Tuning a minibinder against the head-to-tail stopper

The target is the head-to-tail stopper, or possibly one domain of it: MTATKFRKKPVEIEAMQLTKSNAAEVKGWVESFYDGRVVMRGGPQGGSRNATLIIRTLEGDHVASVGDFVIRGVQNEAYPCKPDIFAATYEAVQP

The starting binder is a helical miniprotein of 88 residues: MNELIETLKRLRRRAEEYKRRGNQTEEENKAFAEEIVRDLEEVLRRFPNLSEEIREEIEIQIKWAKHGIGEPQDHIDFYNFIIKKAEQ

The two are predicted to dock like this:
Amino acid sequence: MTATKFRKKPVEIEAMQLTKSNAAEVKGWVESFYDGRVVMRGGPQGGSRNATLIIRTLEGDHVASVGDFVIRGVQNEAYPCKPDIFAATYEAVQP
Amino acid sequence: MNELIETLKRLRRRAEEYKRRGNQTEEENKAFAEEIVRDLEEVLRRFPNLSEEIREEIEIQIKWAKHGIGEPQDHIDFYNFIIKKAEQ
Repeated sequence: MTATKFRKKPVEIEAMQLTKSNAAEVKGWVESFYDGRVVMRGGPQGGSRNATLIIRTLEGDHVASVGDFVIRGVQNEAYPCKPDIFAATYEAVQP
Repeated sequence: MNELIETLKRLRRRAEEYKRRGNQTEEENKAFAEEIVRDLEEVLRRFPNLSEEIREEIEIQIKWAKHGIGEPQDHIDFYNFIIKKAEQ
């Protein structure tokens, strides 16, 4: 028996890239749609400022670092995506 | 410069004392974050000739504290960071 091929249906998602300057906005945005707990840690690390978003889920924590995209899934889940993976996987939607 | 560093060290001691008490509620941490905001706004007022780098870091920390970003240790780490910059 061999695997059957399927094609994933296209969906649109919302995302924000976490930066040092928008950490407050990202936290507020995730809190606006995500029902679980969200914690943002922030401060200098190794001589430079950083921000870390911790998204608590039933399966465990997901962690986004500066540079990562935070994605709003179709069921209002929140999860991180590395910038190179995001660039390879998503494209902007034209208005 | 020396007055700035002594001020920052005093503020760091307050944050260290706060963390040392432990077992803080969310409301207690929110109130302490508001103290952090007031303390740092006072630093900006008292020391108008701060370097651009130090001023920017303080302004970012104020914004973060206003939005609930940072645990008690994060505030201590900030003071350590800014004291180190001010000593250079």

The site on the target includes a helix carrying Ala23, Ala24 and Glu25, strand residues Arg37, Met40 and Arg41, and a glycine-rich loop leading to Arg49. The binder meets it mainly with helices 3 and 4 and the loop between them. Every complex described here is a model, and every outcome is a prediction drawn from such models, with nothing measured. Each candidate makes one swap in the best design so far, which I call the reference.

Ile69Asn, in the binder loop between helices 3 and 4, scores below the reference. The isoleucine rests against target Ala23, Ala24 and Met40, a small nonpolar patch. An amide of similar size probably gains too little there to pay for shedding its water, though the candidate has no reliable pose to check this against.

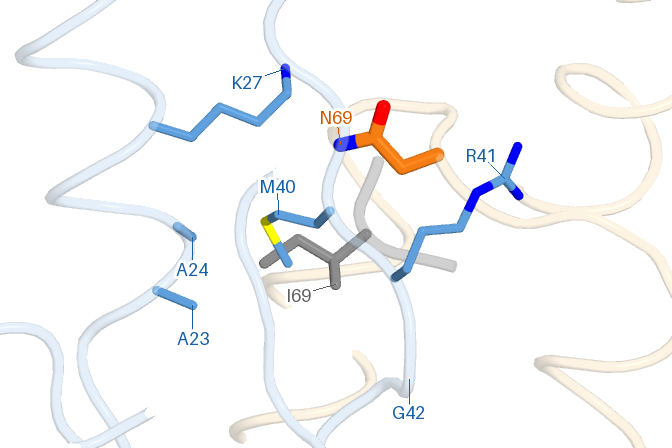
Ile69Asn near target Ala23, Ala24 and Met40, with the old side chain in gray, the new one in orange and target residues in blue. Throughout, dashed lines are the polar contacts of just the one model drawn; some don't hold up in repeat predictions, and the text doesn't count them.

Glu57Arg, on binder helix 3, also scores below the reference. Glu57 holds target Arg49 through a salt bridge and a backbone hydrogen bond. The swap would put two positive charges together, which may be why the model no longer settles on a binding mode.

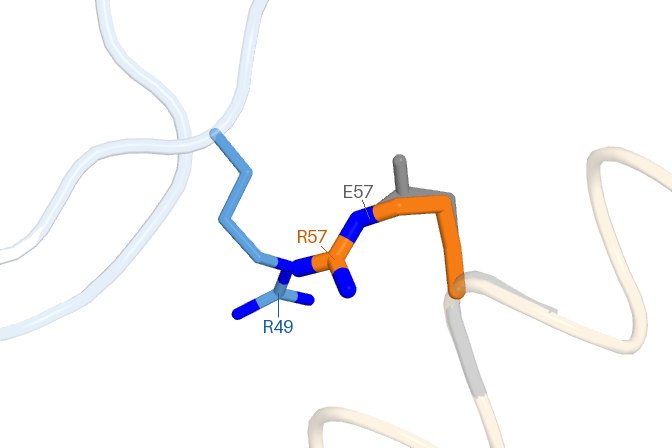
Glu57Arg laid onto the earlier pose, beside target Arg49.

Farther along helix 3, Lys63Tyr scores below the reference. The lysine pairs with target Glu25, and a neutral, stiffer tyrosine cannot replace that salt bridge. The candidate's placement is uncertain, so either the missing charge or the bulky ring could be responsible.

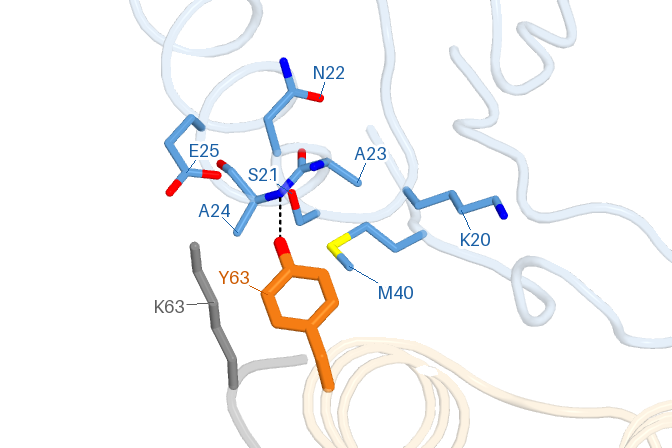
Lys63Tyr with target residues Lys20 through Glu25 and Met40.

Gln61Glu, on the same helix, scores below the reference too. Gln61 hydrogen-bonds to target Arg49, so a glutamate might look like an easy salt bridge, yet no dependable pose emerges. Perhaps another negative charge one turn from binder Glu57 costs more than it returns.

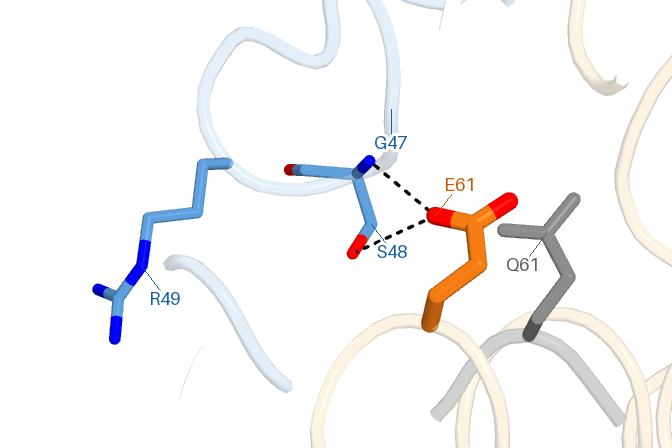
Gln61Glu beside target Gly47, Ser48 and Arg49.

With Ile60Thr, also in helix 3, the candidate scores below the reference. Ile60 lies against target Arg49, whose long side chain offers a hydrocarbon surface as well as a charge. Smaller, more polar threonine presumably covers it less well, although the new contacts cannot be read with confidence.

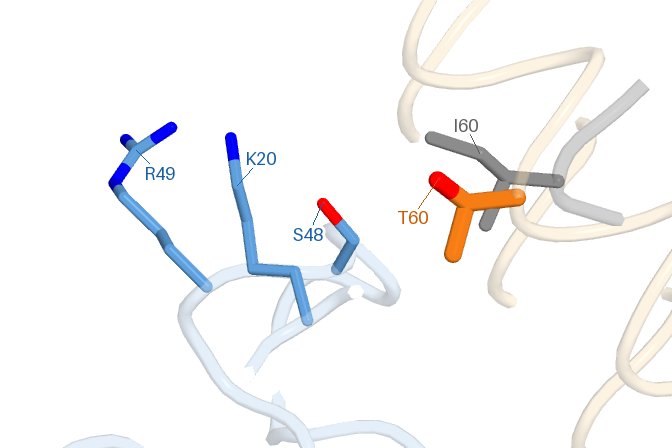
Ile60Thr with target Lys20, Ser48 and Arg49.

On binder helix 4, Asp77Leu scores below the reference. The aspartate only grazes target Pro44. Leucine could in principle sit against a proline ring, but no convincing complex appears, and so faint an original contact does not explain the drop.

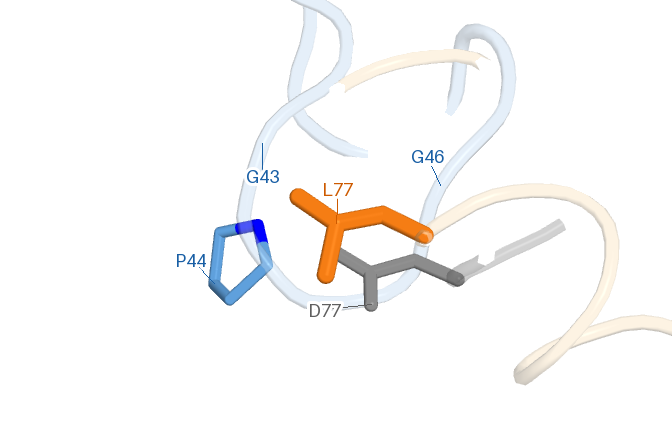
Asp77Leu near target Gly43, Pro44 and Gly46.

Glu26Leu, over on binder helix 2, scores below the reference. Glu26 forms a salt bridge with target Arg37, which leucine cannot do. The pose becomes uncertain, as might be expected if this outlying charge pair helps orient the binder.

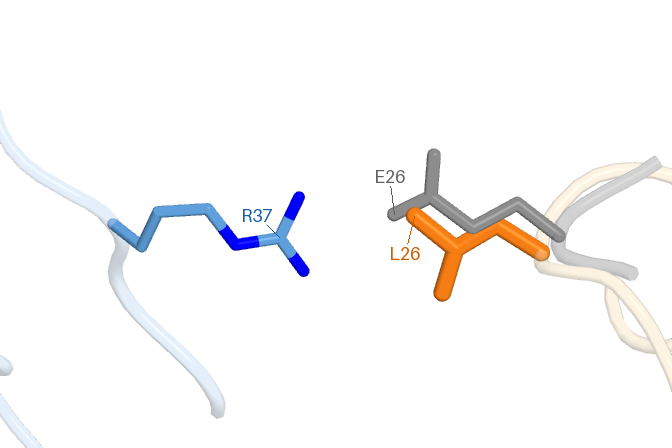
Glu26Leu overlaid on the earlier pose, with target Arg37.

Gly70Thr, in the binder loop, scores far above the reference and takes its place. Gly70 shares a backbone hydrogen bond with target Met40, whereas Thr70 has no lasting contact with the target. The gains are elsewhere, around target Lys20: binder Glu57 forms a salt bridge to it, Ile60 leans on it, and Trp64 hydrogen-bonds to its backbone. In exchange, binder Ile60, Lys63 and His67 let go of target Arg49, Glu25 and Ala24, respectively. Threonine allows fewer backbone conformations than glycine, so my inference is that it shapes the loop and changes how helix 3 is presented.

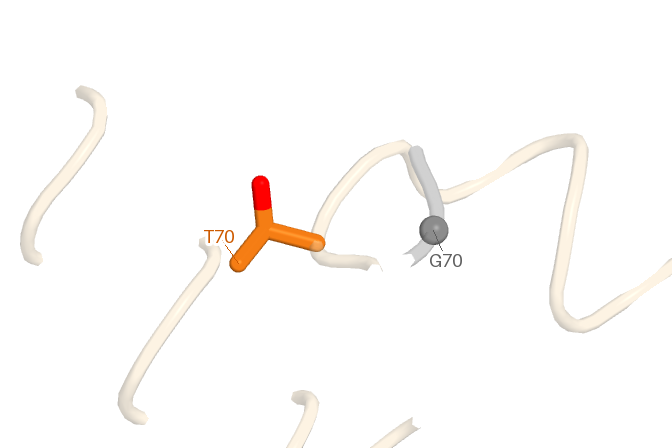
Gly70Thr with the old binder laid onto the new pose and no target residue near enough to draw.

Glu57Asp, back on helix 3, scores far below this new reference. Glu57 now bridges both target Lys20 and Arg49, while aspartate merely brushes target Gln45. The binder shifts, regaining the contact of its His67 with target Ala24 but losing those of its Ile60, Gln61 and Trp64 with target Lys20, Arg49 and Gly42, respectively. Since the charge is unchanged, this pose seems to need glutamate's extra reach.

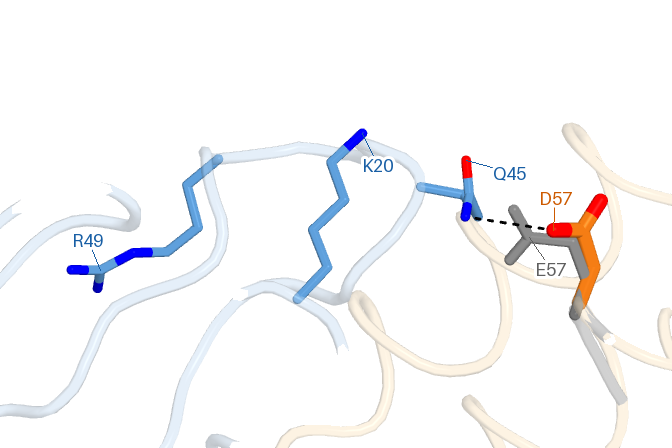
Glu57Asp among target Lys20, Gln45 and Arg49.

The loop swap Ile69Leu scores above the reference and is carried forward with Thr70. Where isoleucine touches target Met40 and Arg41, leucine nestles among target Ala23, Ala24, Lys27, Val39 and Met40, with a backbone-to-backbone hydrogen bond to Met40. Branching farther from the backbone may let it fit this patch better. The pose moves as well: binder Glu57 trades its salt bridges for packing against target Gly47 and hydrogen bonds to Ser48, and binder Ile60 leaves target Lys20.

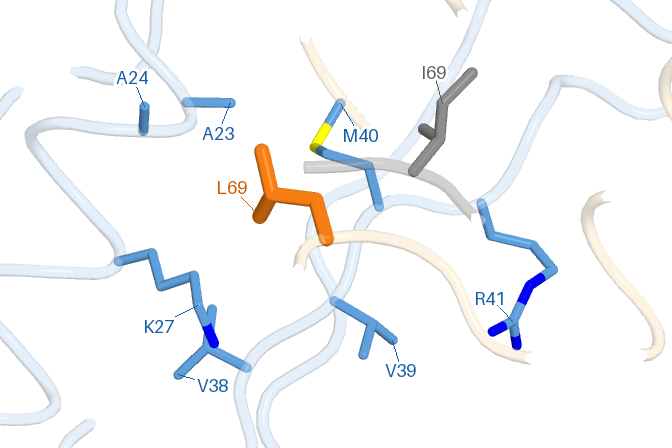
Ile69Leu with target Ala23, Ala24, Lys27, Val39, Met40 and Arg41.

Tyr79Phe, on helix 4, scores far below the reference. Tyr79 has no persistent contact with the target, yet removing its hydroxyl leaves the complex poorly defined. The interface contacts do not account for this; the hydroxyl may support the binder's own fold.

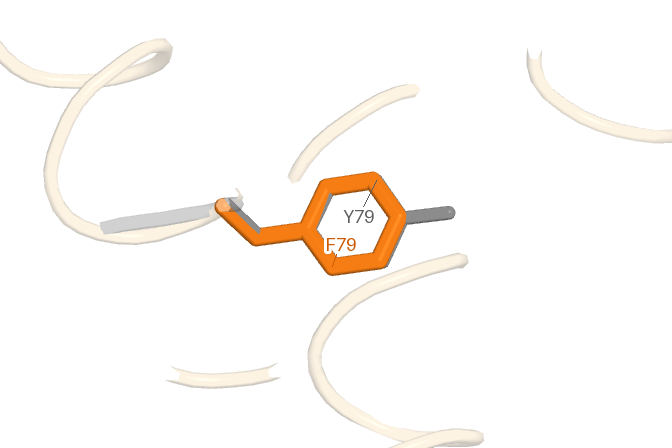
Tyr79Phe placed on the earlier pose, with no target residue within drawing range.

Thr70Val, in the loop, also scores far below the reference. Thr70 only skims target Arg37, and the valine candidate cannot be placed reliably. Valine keeps the branched shape but has a methyl in place of the hydroxyl, suggesting that threonine's polarity matters as well as its restraint on the backbone.

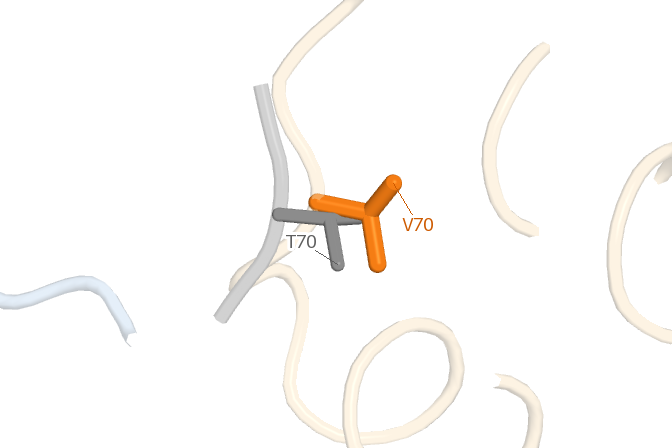
Thr70Val superimposed on the earlier pose, with no target residue close enough to show.

With Phe81Val on helix 4, the candidate scores far below the reference. The phenylalanine lies over target Gly46 and Gly47, where the lack of side chains leaves backbone open to a broad ring. Valine is probably too short to cover it, and the model finds no clear docking arrangement.

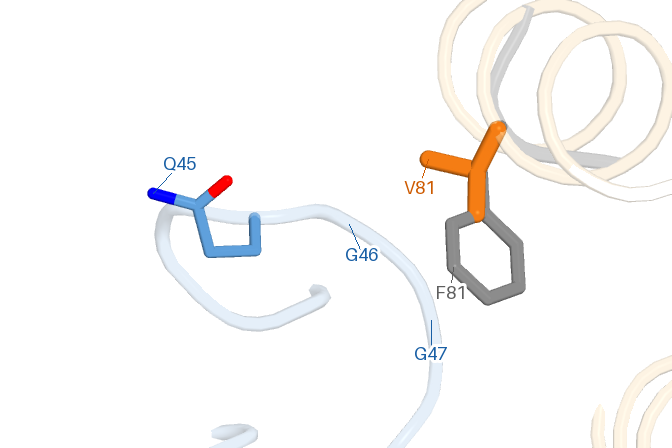
Phe81Val laid onto the earlier pose beside target Gln45, Gly46 and Gly47.

Glu57Met, on helix 3, scores far below the reference. Here the glutamate fits against target Gly47 and Ser48 and hydrogen-bonds to both the backbone and side chain of that serine. Methionine offers length without the carboxylate and yields no trustworthy pose, so packing alone appears insufficient.

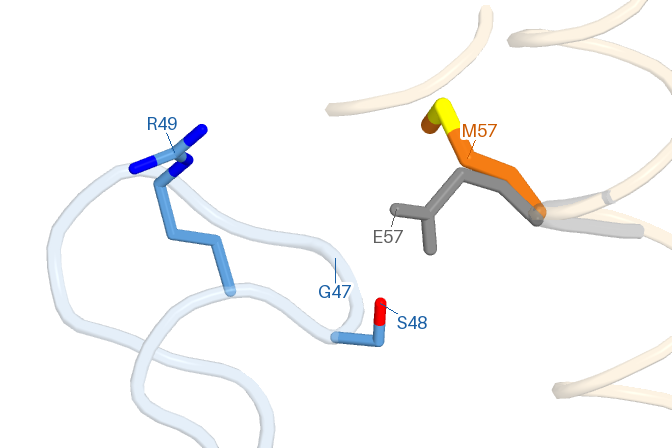
Glu57Met overlaid on the earlier pose with target Gly47, Ser48 and Arg49.

Trp64Asn, on helix 3, scores above the reference and is kept alongside Leu69 and Thr70. Tryptophan presses against target Met40, Ser48 and Ala51. Asparagine retains the Met40 contact and hydrogen-bonds to the Ser48 backbone. As the binder resettles, its Glu56 gains a salt bridge to target Arg49, and its Glu57 packs against Arg49 instead of Gly47 and Ser48 while adding a backbone hydrogen bond to Ser48. Binder Leu69 gives up target Ala23. The small amide plausibly lets helix 3 match the polar groups of the target loop better than the bulky indole does.

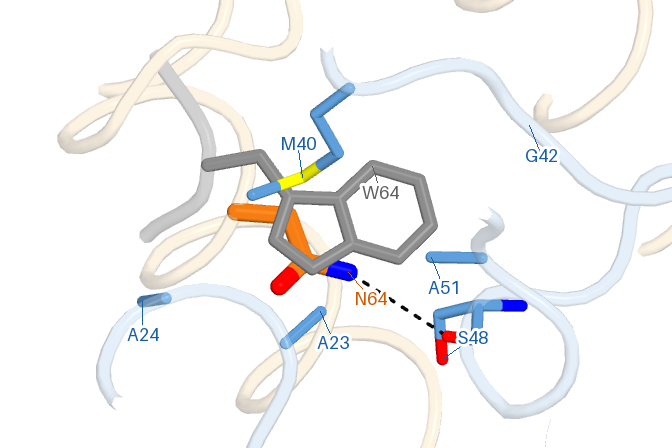
Trp64Asn with target Ala23, Met40, Ser48 and Ala51.

Glu57Asp, repeated in this background, scores about level with the reference, so glutamate stays. Aspartate keeps the salt bridge to target Arg49 and the hydrogen bond from its own backbone to target Ser48, but loses the other Ser48 bonds and the packing on Arg49. Binder Glu53 adds a backbone hydrogen bond to that arginine. The swap that was so costly earlier is probably tolerated because the shorter acid can now reach its partner.

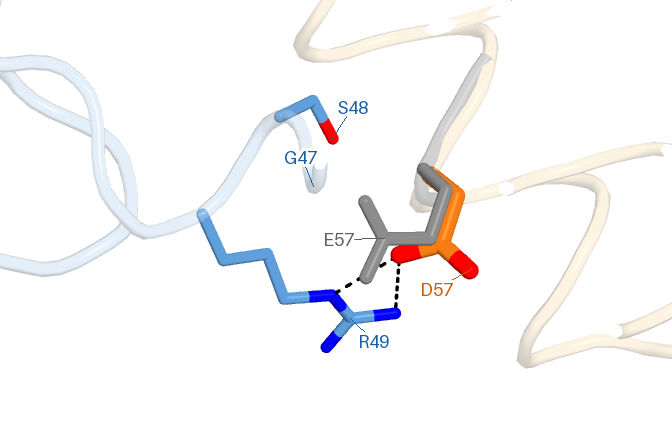
Glu57Asp beside target Gly47, Ser48 and Arg49.

Glu26Leu, tried again on helix 2, scores far below the reference. The salt bridge to target Arg37 disappears, and leucine finds no stable contact to replace it. Losses in two backgrounds suggest that this charge pair stays important as the rest of the interface rearranges.

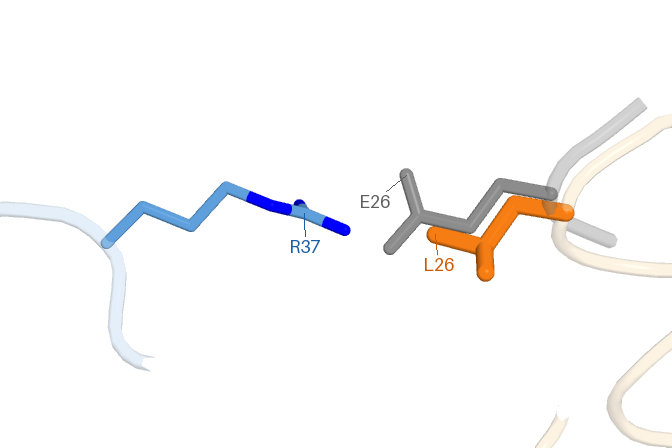
Glu26Leu with target Arg37.

The best design overall combines Gly70Thr, Ile69Leu and Trp64Asn, scores far above the start and has a confidently predicted interface: MNELIETLKRLRRRAEEYKRRGNQTEEENKAFAEEIVRDLEEVLRRFPNLSEEIREEIEIQIKNAKHGLTEPQDHIDFYNFIIKKAEQ

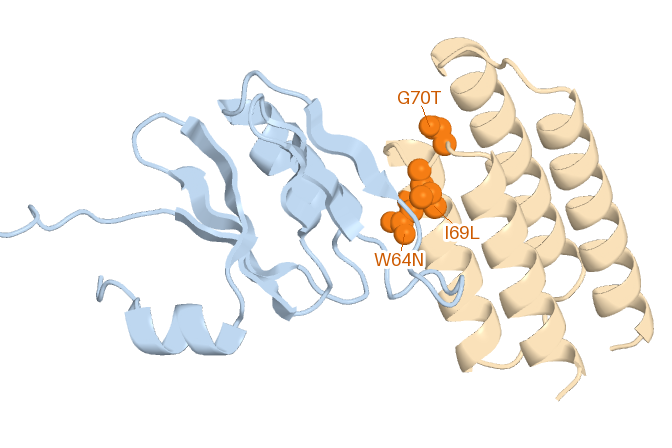
The whole final complex, with the target in pale blue, the binder in pale orange and the side chains that differ from the start as orange spheres.

Against this target, the predictions favor a helix 3 that meets target Ser48 and Arg49 with acids and amides. On the binder, that means an acid at 57, with glutamate the safer length, supported by Glu56, neutral Gln61 and a small Asn64. Other modeled charge pairs join binder Glu26 to target Arg37, binder Lys63 to target Glu25, and binder Asp74 to target Arg41, although positions 56 and 74 are untested by swaps. For packing, they favor binder Leu69 against target Met40, Ile60 against target Ser21, Ser48 and Arg49, and the ring of Phe81 over target Gly46 and Gly47.

The predictions argue against removing the binder's acid at 26 or 57, making 60 or 69 polar, or shrinking 81. In the starting background they also disfavor glutamate at 61, tyrosine at 63 and leucine at 77. They favor keeping the hydroxyls of binder Thr70 and Tyr79, even though neither residue has a steady hold on the target.